# Swapping side chains on a nanobody against a DUF559 protein

The target is a DUF559 domain-containing protein from an unclassified Planctomycetota bacterium, and the sequence may be just one domain of it. The site is a largely helical surface with both hydrophobic and charged side chains.

Target: MIKLLEQYLGSINESIYNKKRPRAEGTELITSVIQTFAKENQFGFEREVFLGLTRKTNDYKGLIDIIIIKPDGTRYAIEIDSSNKKWSLEKLIHAHNIGYVPVWIRWHTKIKIEIPKHINLINLIKGK

Starting nanobody: QVQLVETGGGLVQPGGSLRLSCAASGFTFITHGFGWARQVPGKGLEWVSYINLIGTPSYQDSVKGRFTISRDNAKSTVYLQMNSLKPEDTAVYYCATGVLINGVRLNADSWGQGTQVTVSS

Folding the sequences together gives this model.
């Protein structure tokens, strides 16, 4: 699943860095690719899913950006970030602990925080 | 509003060529796959070709080697180049956005209005 999704996301890599677009449109393009990918493979697709983690500092419910569900029942929790959001990694760790395969999709800015074990990285960041 | 507009149909002799175009608007083109289906008189709708969002083409067996699907993301347009046309290719050709399931079924979200292709002596 993850390698094929990475190939799909590679096809729009130039488009997410189009200077005419707001950065929010890059995230929307990534989300749209994941939705098409799920439809083509007959996977379940859900957005903005609460998996039970509340942020201790402000009591906000932690919503996972995207859930993918394979026909065999394997569930993936996907976070899409343009920056180094530790909260996204906390949500993915929680998702892992309750049986999801955690996936972090990074684009735009360089990764400057440690990525926990078991989190699968899809790195769309331009340059080296 | 999602719109798909086919052009390029017409009358052609057997062995001839036509290029169909499908102009898409009202949605984000580069994140979608596209297909062509045709309705032969007296028969049901059958898929012809599909191109996914990463540009990978698929063809029904009867058109392989004769038809070429392509996409131009900058123009939001899908093309079907049809060469070595046969009378049995006579149909109304429809452009669609959607997905090809298991390489055999076009599951379309939206359809165009269709363009007539007639292959006749």
């Amino acid at each position: 699943m993850i390698k094929l999704l990475e190939q799909y996301l590679g096809s729009i890599n130039e488009s997410i860095y189009n200077k005419k677009r707001p950065r929010a449109e890059g995230t929307e393009l990534i989300t749209s690719v994941i939705q098409t990918f799920a439809k083509e493979n007959q996977f379940g697709f859900e957005r903005e899913v609460f998996l039970g983690l509340t942020r201790k500092t402000n009591d906000y419910k932690g919503l996972i950006d995207i859930i993918i569900i394979k026909p065999d029942g394997t569930r993936y929790a996907i976070e899409i970030d343009s920056s180094n959001k530790k909260w996204s990694l906390e949500k993915l760790i929680h998702a892992h602990n309750i049986g999801y395969v955690p996936v972090w999709i990074r684009w735009h800015t360089k990764i400057k925080i440690e990525i926990p074990k078991h989190i699968n990285l899809i790195n769309l960041i331009k340059g080296k | 509003q999602v719109q798909l507009v086919e052009t390029g149909g017409g009358l052609v002799q057997p062995g001839g060529s036509l290029r169909l175009s499908c102009a898409a608007s009202g949605f984000t083109f580069i994140t979608h796959g596209f297909g062509w289906a045709r309705q032969v008189p007296g028969k049901g709708l059958e898929w012809v070709s599909y191109i996914n969002l990463i540009g990978t083409p698929s063809y029904q067996d009867s058109v392989k080697g004769r038809f070429t699907i392509s996409r131009d993301n900058a123009k939001s347009t899908v093309y079907l180049q049809m060469n070595s046309l046969k009378p049995e290719d006579t149909a109304v050709y429809y452009c669609a956005t959607g997905v090809l399931i298991n390489g055999v079924r076009l599951n379309a979200d939206s359809w165009g209005q269709g363009t007539q292709v007639t292959v006749s002596s």

All structures and changes in binding here are predicted, not measured. Residues are numbered sequentially along each chain, not by an antibody scheme. Each candidate is built on, and compared with, the best design so far, called the reference. Swapped residues always belong to the nanobody.

## Contacts across the three loops

The first candidate combines Thr31→Val, Leu53→Phe and Leu100→Ile. In CDR1, Thr31 rests on target Leu29, Ser32 and Val33, and its backbone hydrogen-bonds to Thr36. In CDR2, Leu53 lies against target Tyr8, Val33 and Thr36, while Leu100 in CDR3 only grazes Glu40. The candidate underperforms badly in silico and has no reliable pose. Two well-packed positions change together, so neither can be singled out.

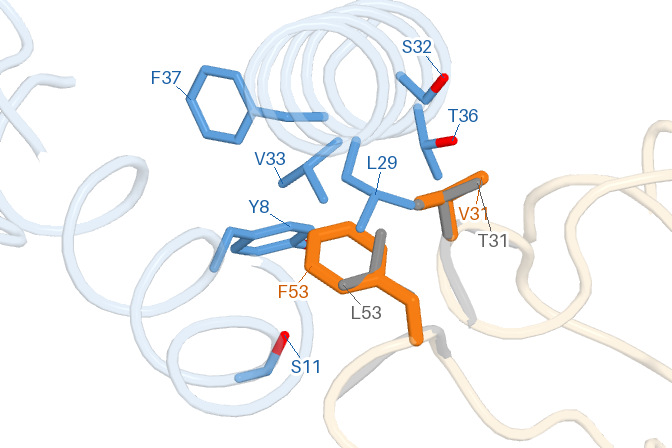
Leu53→Phe and Thr31→Val on the reference pose near target Tyr8, Leu29, Val33 and Thr36, with old side chains gray, new ones orange and target residues blue. These views use one predicted model apiece and draw its polar contacts as dashes; the text counts only contacts that most of the models share.

Next come Asn52→Thr in CDR2 and Ile101→Tyr in CDR3. Asn52 brushes target Tyr8 and Glu40, and Ile101 leans on Gln42. Superior by the score, this pair becomes the reference. Thr52 packs against Glu40, as does the nanobody's Tyr50, and the backbone of Leu53 gains a hydrogen bond to it. Tyr101 has no stable contact. A closer fit around Glu40 may explain the gain, though neither swap is tested alone.

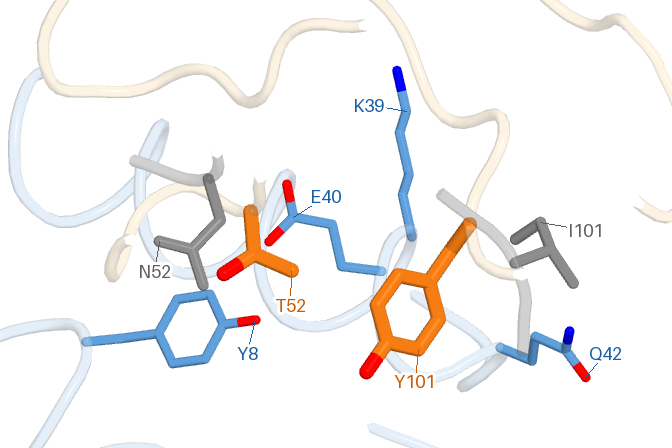
Asn52→Thr and Ile101→Tyr with target Tyr8, Lys39, Glu40 and Gln42.

Tyr101→Leu replaces that seemingly idle ring with an aliphatic side chain. The candidate underperforms in silico, and Leu101 only skims target Gln42. Tyrosine is preferred here, for reasons these contacts do not reveal.

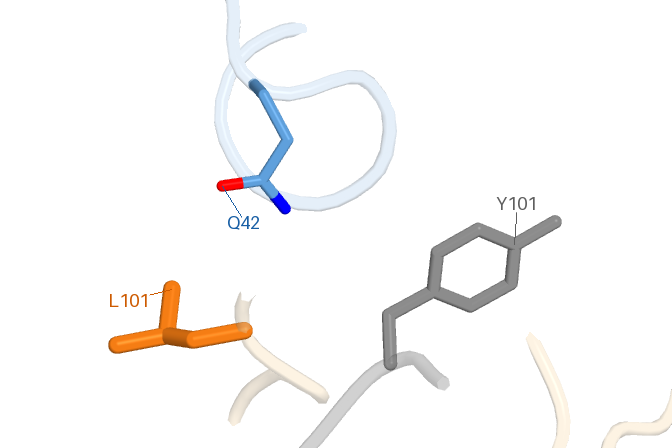
Tyr101→Leu beside target Gln42, with the reference laid onto the new pose.

## CDR1, CDR2 and the helical face

Thr31→Ser removes a methyl group from the residue touching target Leu29, Ser32 and Val33. It comes with Asp109→Ile in CDR3, where the aspartate, initially salt-bridged to target Lys39, now barely reaches it. The result is inferior by the score. Ser31 keeps the backbone bond to Thr36 and hydrogen-bonds to Ser32, but loses Leu29 and Val33, although the nanobody's Ile30 picks up Leu29. Ile109 makes no lasting contact. Lost packing, lost charge or both could be responsible.

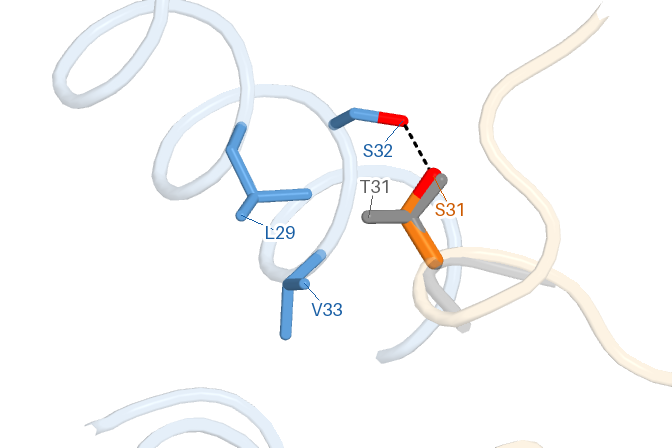
Thr31→Ser with target Leu29, Ser32 and Val33.

Another candidate joins Thr31→Val, at the same packed position, to Arg105→Glu and Asn107→Gly, at CDR3 positions with no consistent target contact. It is far inferior by the score, with no dependable pose. Valine has threonine's shape without its hydroxyl, so polarity may matter at 31, but the charge reversal and the flexible glycine could also disturb CDR3.

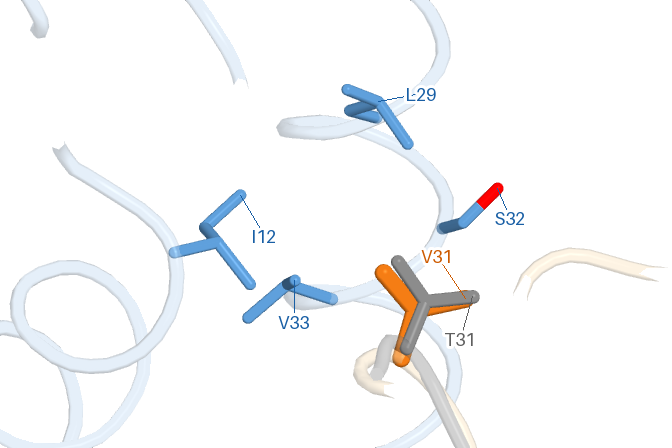
Thr31→Val on the reference pose near target Ile12, Leu29, Ser32 and Val33.

Leu53→Phe is now made alone, where leucine nestles among target Tyr8, Val33 and Thr36 and bonds to Glu40 through its backbone. In silico it underperforms by a wide margin, and no convincing pose emerges. A broad, rigid ring probably fits this spot poorly, which could also account for the first candidate.

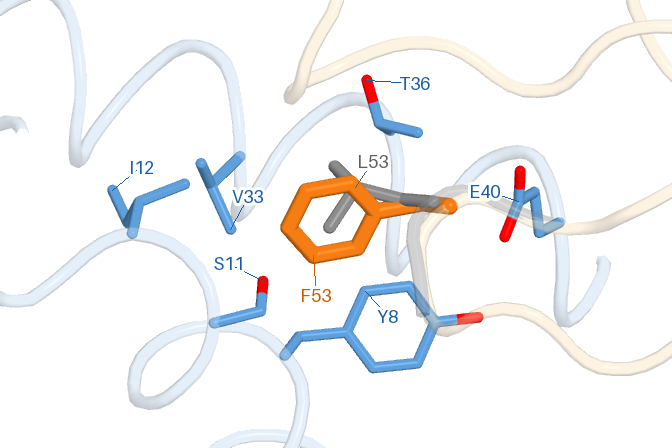
Leu53→Phe with target Tyr8, Val33, Thr36 and Glu40.

Gly33→His and Ile51→Phe both add rings. Gly33 in CDR1 lightly touches target Thr36 and Glu40, and Ile51 in CDR2 grazes Glu40. This candidate is much inferior by the score and cannot be placed with confidence. Histidine may crowd the target helix, or phenylalanine may disturb the nanobody's own packing.

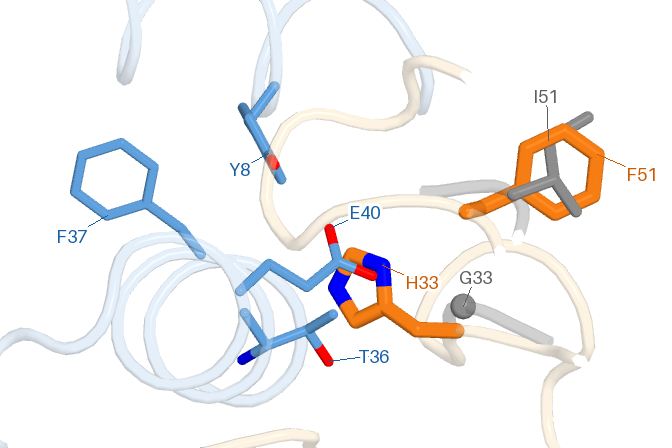
Gly33→His and Ile51→Phe on the reference pose near target Tyr8, Thr36, Phe37 and Glu40.

Ile51→Leu alters the same marginal Glu40 contact, while Leu53→Arg puts a charge against target Tyr8, Val33 and Thr36. The candidate ties with the reference in silico, and the reference stays. Leu51 still only grazes Glu40. Arg53 loses Val33 but keeps the other contacts, and hydrogen-bonds to target Ser11 and the backbone of Tyr8. The nanobody's Thr31 also gains a bond to Ser32. Arginine's flexible stem can apparently stand in for leucine, with polar bonds offsetting lost packing.

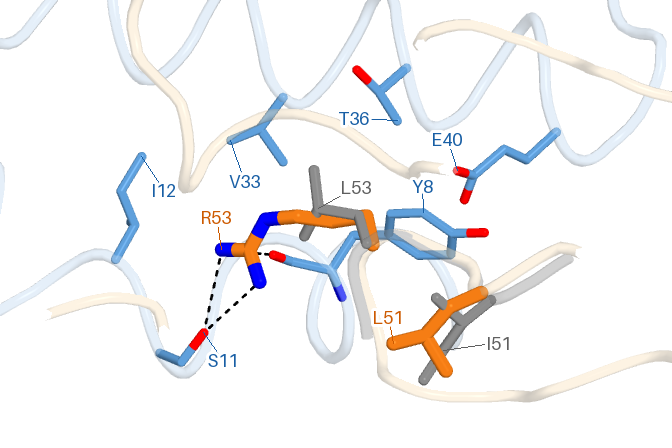
Leu53→Arg and Ile51→Leu with target Tyr8, Ser11, Val33, Thr36 and Glu40.

Ile30→Met, Gly33→Ala and Tyr50→Gln arrive together. In the reference, Ile30 sits on target Ile12, Gly33 brushes Thr36 and Glu40, and Tyr50 both packs against and hydrogen-bonds to Glu40. The trio underperforms in silico. Met30 reaches Ser15 as well as Ile12, and Ala33 presses on Glu40, but Gln50 loses steady contact. Giving up the tyrosine's hold on Glu40 plausibly outweighs the added packing.

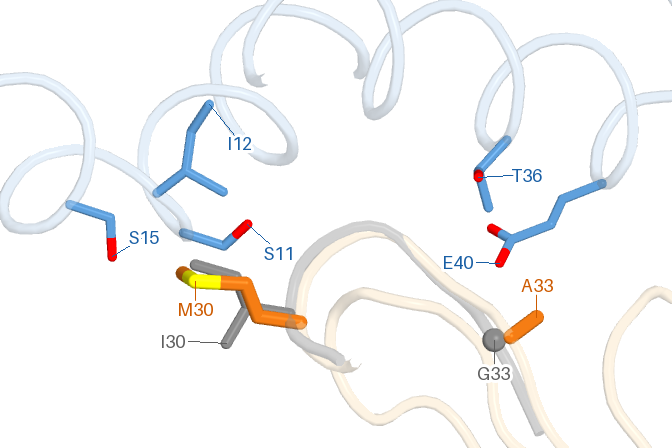
Ile30→Met and Gly33→Ala with target Ile12, Ser15, Thr36 and Glu40.

## CDR3 and the CDR2 flank

Asn102→Tyr changes a CDR3 residue that has no persistent contact with the target. It outperforms the reference in silico and takes its place. Tyr102 shows no stable contact either, so the gain belongs to this swap but has no visible cause at the interface.

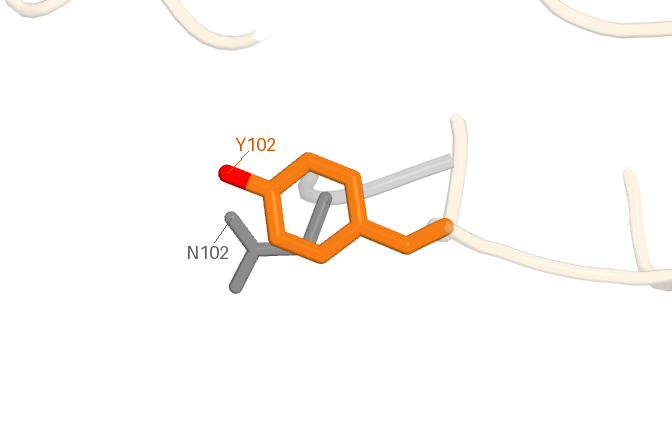
Asn102→Tyr, with no target residue close enough to be drawn.

Ile51→Phe, Leu53→Thr and Ile54→Arg rework CDR2. Ile51 skims target Glu40, Leu53 covers Tyr8, Val33 and Thr36, and Ile54 lies on Gln7 and Tyr8. By the score the candidate is far inferior, and its pose is uncertain. Shortening one side chain and charging its neighbor may strip the hydrophobic cover from Tyr8, though Phe51 is again a suspect.

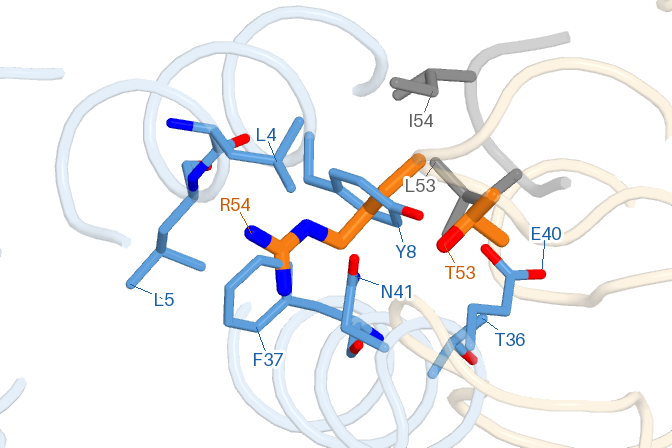
Leu53→Thr and Ile54→Arg on the reference pose near target Leu4, Tyr8, Thr36 and Glu40.

Leu100→Val and Gly103→Ser affect CDR3 residues that do not steadily touch the target. The pair underperforms heavily in silico, leaving no trustworthy pose. Contacts cannot explain this. Glycine allows backbone angles that serine disfavors, and valine branches close to the backbone, so either might reshape the loop.

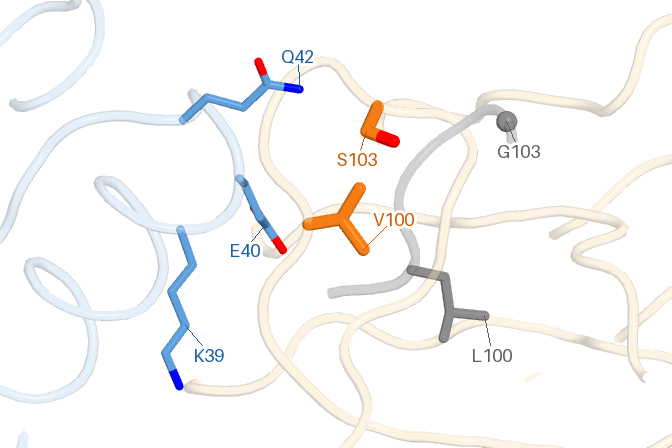
Leu100→Val and Gly103→Ser on the reference pose near target Lys39, Glu40 and Gln42.

Leu53→Ser and Ile54→Tyr replace the residues flanking target Tyr8, and Asp109→Tyr removes an aspartate that is once more salt-bridged to Lys39. The outcome is greatly inferior by the score, again without a reliable pose. Serine is probably too short to reproduce leucine's packing, and tyrosine cannot supply the charge, but the effects are not separable.

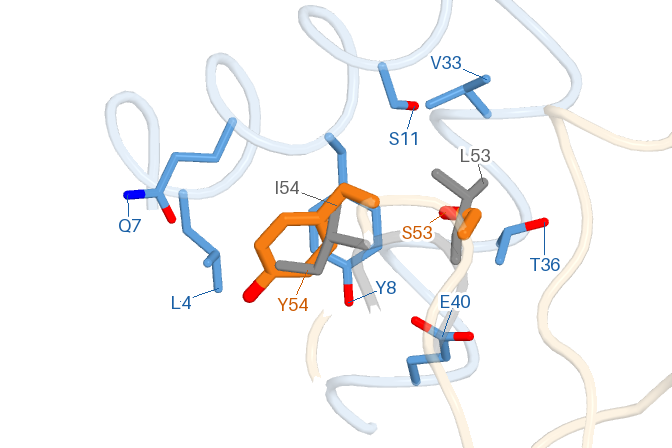
Leu53→Ser and Ile54→Tyr with target Gln7, Tyr8, Val33 and Thr36.

Val99→Ala trims a CDR3 side chain resting on target Lys39 and Glu40, alongside Gly103→Ser at a position without steady contact. This candidate underperforms in silico. Ala99 retains only Lys39, and Ser103 gains nothing. The cost could lie in the lost Glu40 contact or in replacing the glycine.

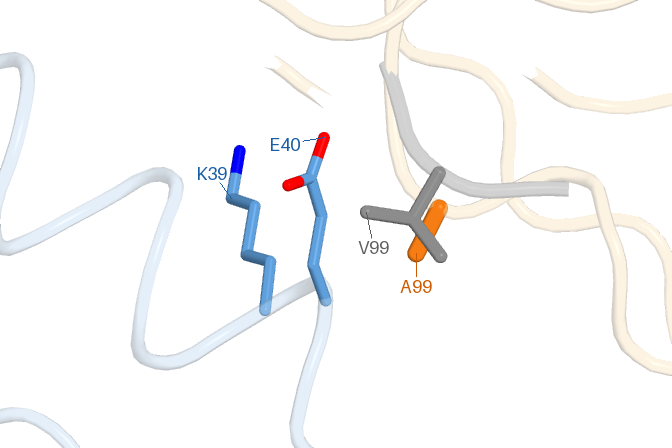
Val99→Ala with target Lys39 and Glu40.

Val99→Ala, at that same Lys39 and Glu40 contact, is also combined with Ser58→Leu in CDR2 and Leu106→Ser in CDR3, where neither original residue holds the target. The combination outperforms the reference in silico and replaces it. Ala99 just brushes Lys39 and Glu40, while Leu58 and Ser106 make no stable contact. However, the nanobody's Tyr101 and Tyr102 now both hydrogen-bond to the backbone of Glu40, and Thr31 packs on Leu29. CDR3 may have settled differently, though no single swap can take the credit. Since alanine is tolerated here, Ser103 looks the likelier liability in the previous candidate.

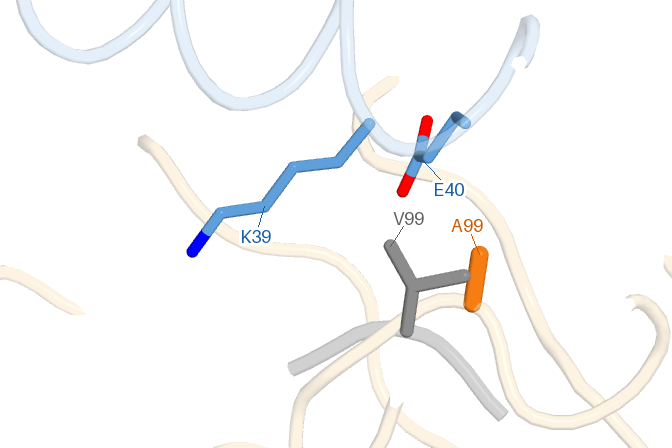
Val99→Ala in this combination, with target Lys39 and Glu40.

## The whole interface

The best design carries Asn52→Thr, Ser58→Leu, Val99→Ala, Ile101→Tyr, Asn102→Tyr and Leu106→Ser. It is far superior to the starting nanobody by the score, and its interface is predicted with confidence.

Final nanobody: QVQLVETGGGLVQPGGSLRLSCAASGFTFITHGFGWARQVPGKGLEWVSYITLIGTPLYQDSVKGRFTISRDNAKSTVYLQMNSLKPEDTAVYYCATGALYYGVRSNADSWGQGTQVTVSS

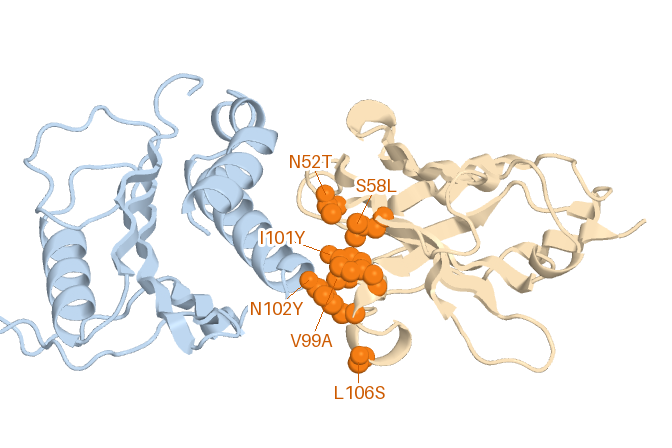
The final complex, with the target pale blue, the nanobody pale orange and side chains that differ from the start as orange spheres.

The predictions favor a nanobody that surrounds target Glu40. Tyr50 offers it a ring and a hydrogen bond, Thr52 packs against it, and the backbone at 53 bonds to it. Tyr101 and Tyr102 add packing and bonds to its backbone, with Tyr102 also covering target Asn41 and Gln42. An acidic residue at 109 complements target Lys39.

On the helical face, the models favor threonine at 31 against target Leu29, Ser32 and Val33, and aliphatic side chains at 30, 53 and 54 over Ile12, Tyr8 and their neighbors. Position 53 suits leucine and appears to tolerate flexible arginine.

The clearest swaps to avoid are phenylalanine at 53 and leucine at 101, each predicted to weaken binding on its own. Evidence from combined swaps also cautions against valine or serine at 31, short polar residues at 53, rings at 33 or 51, and losing Tyr50, Gly103 or the charge at 109.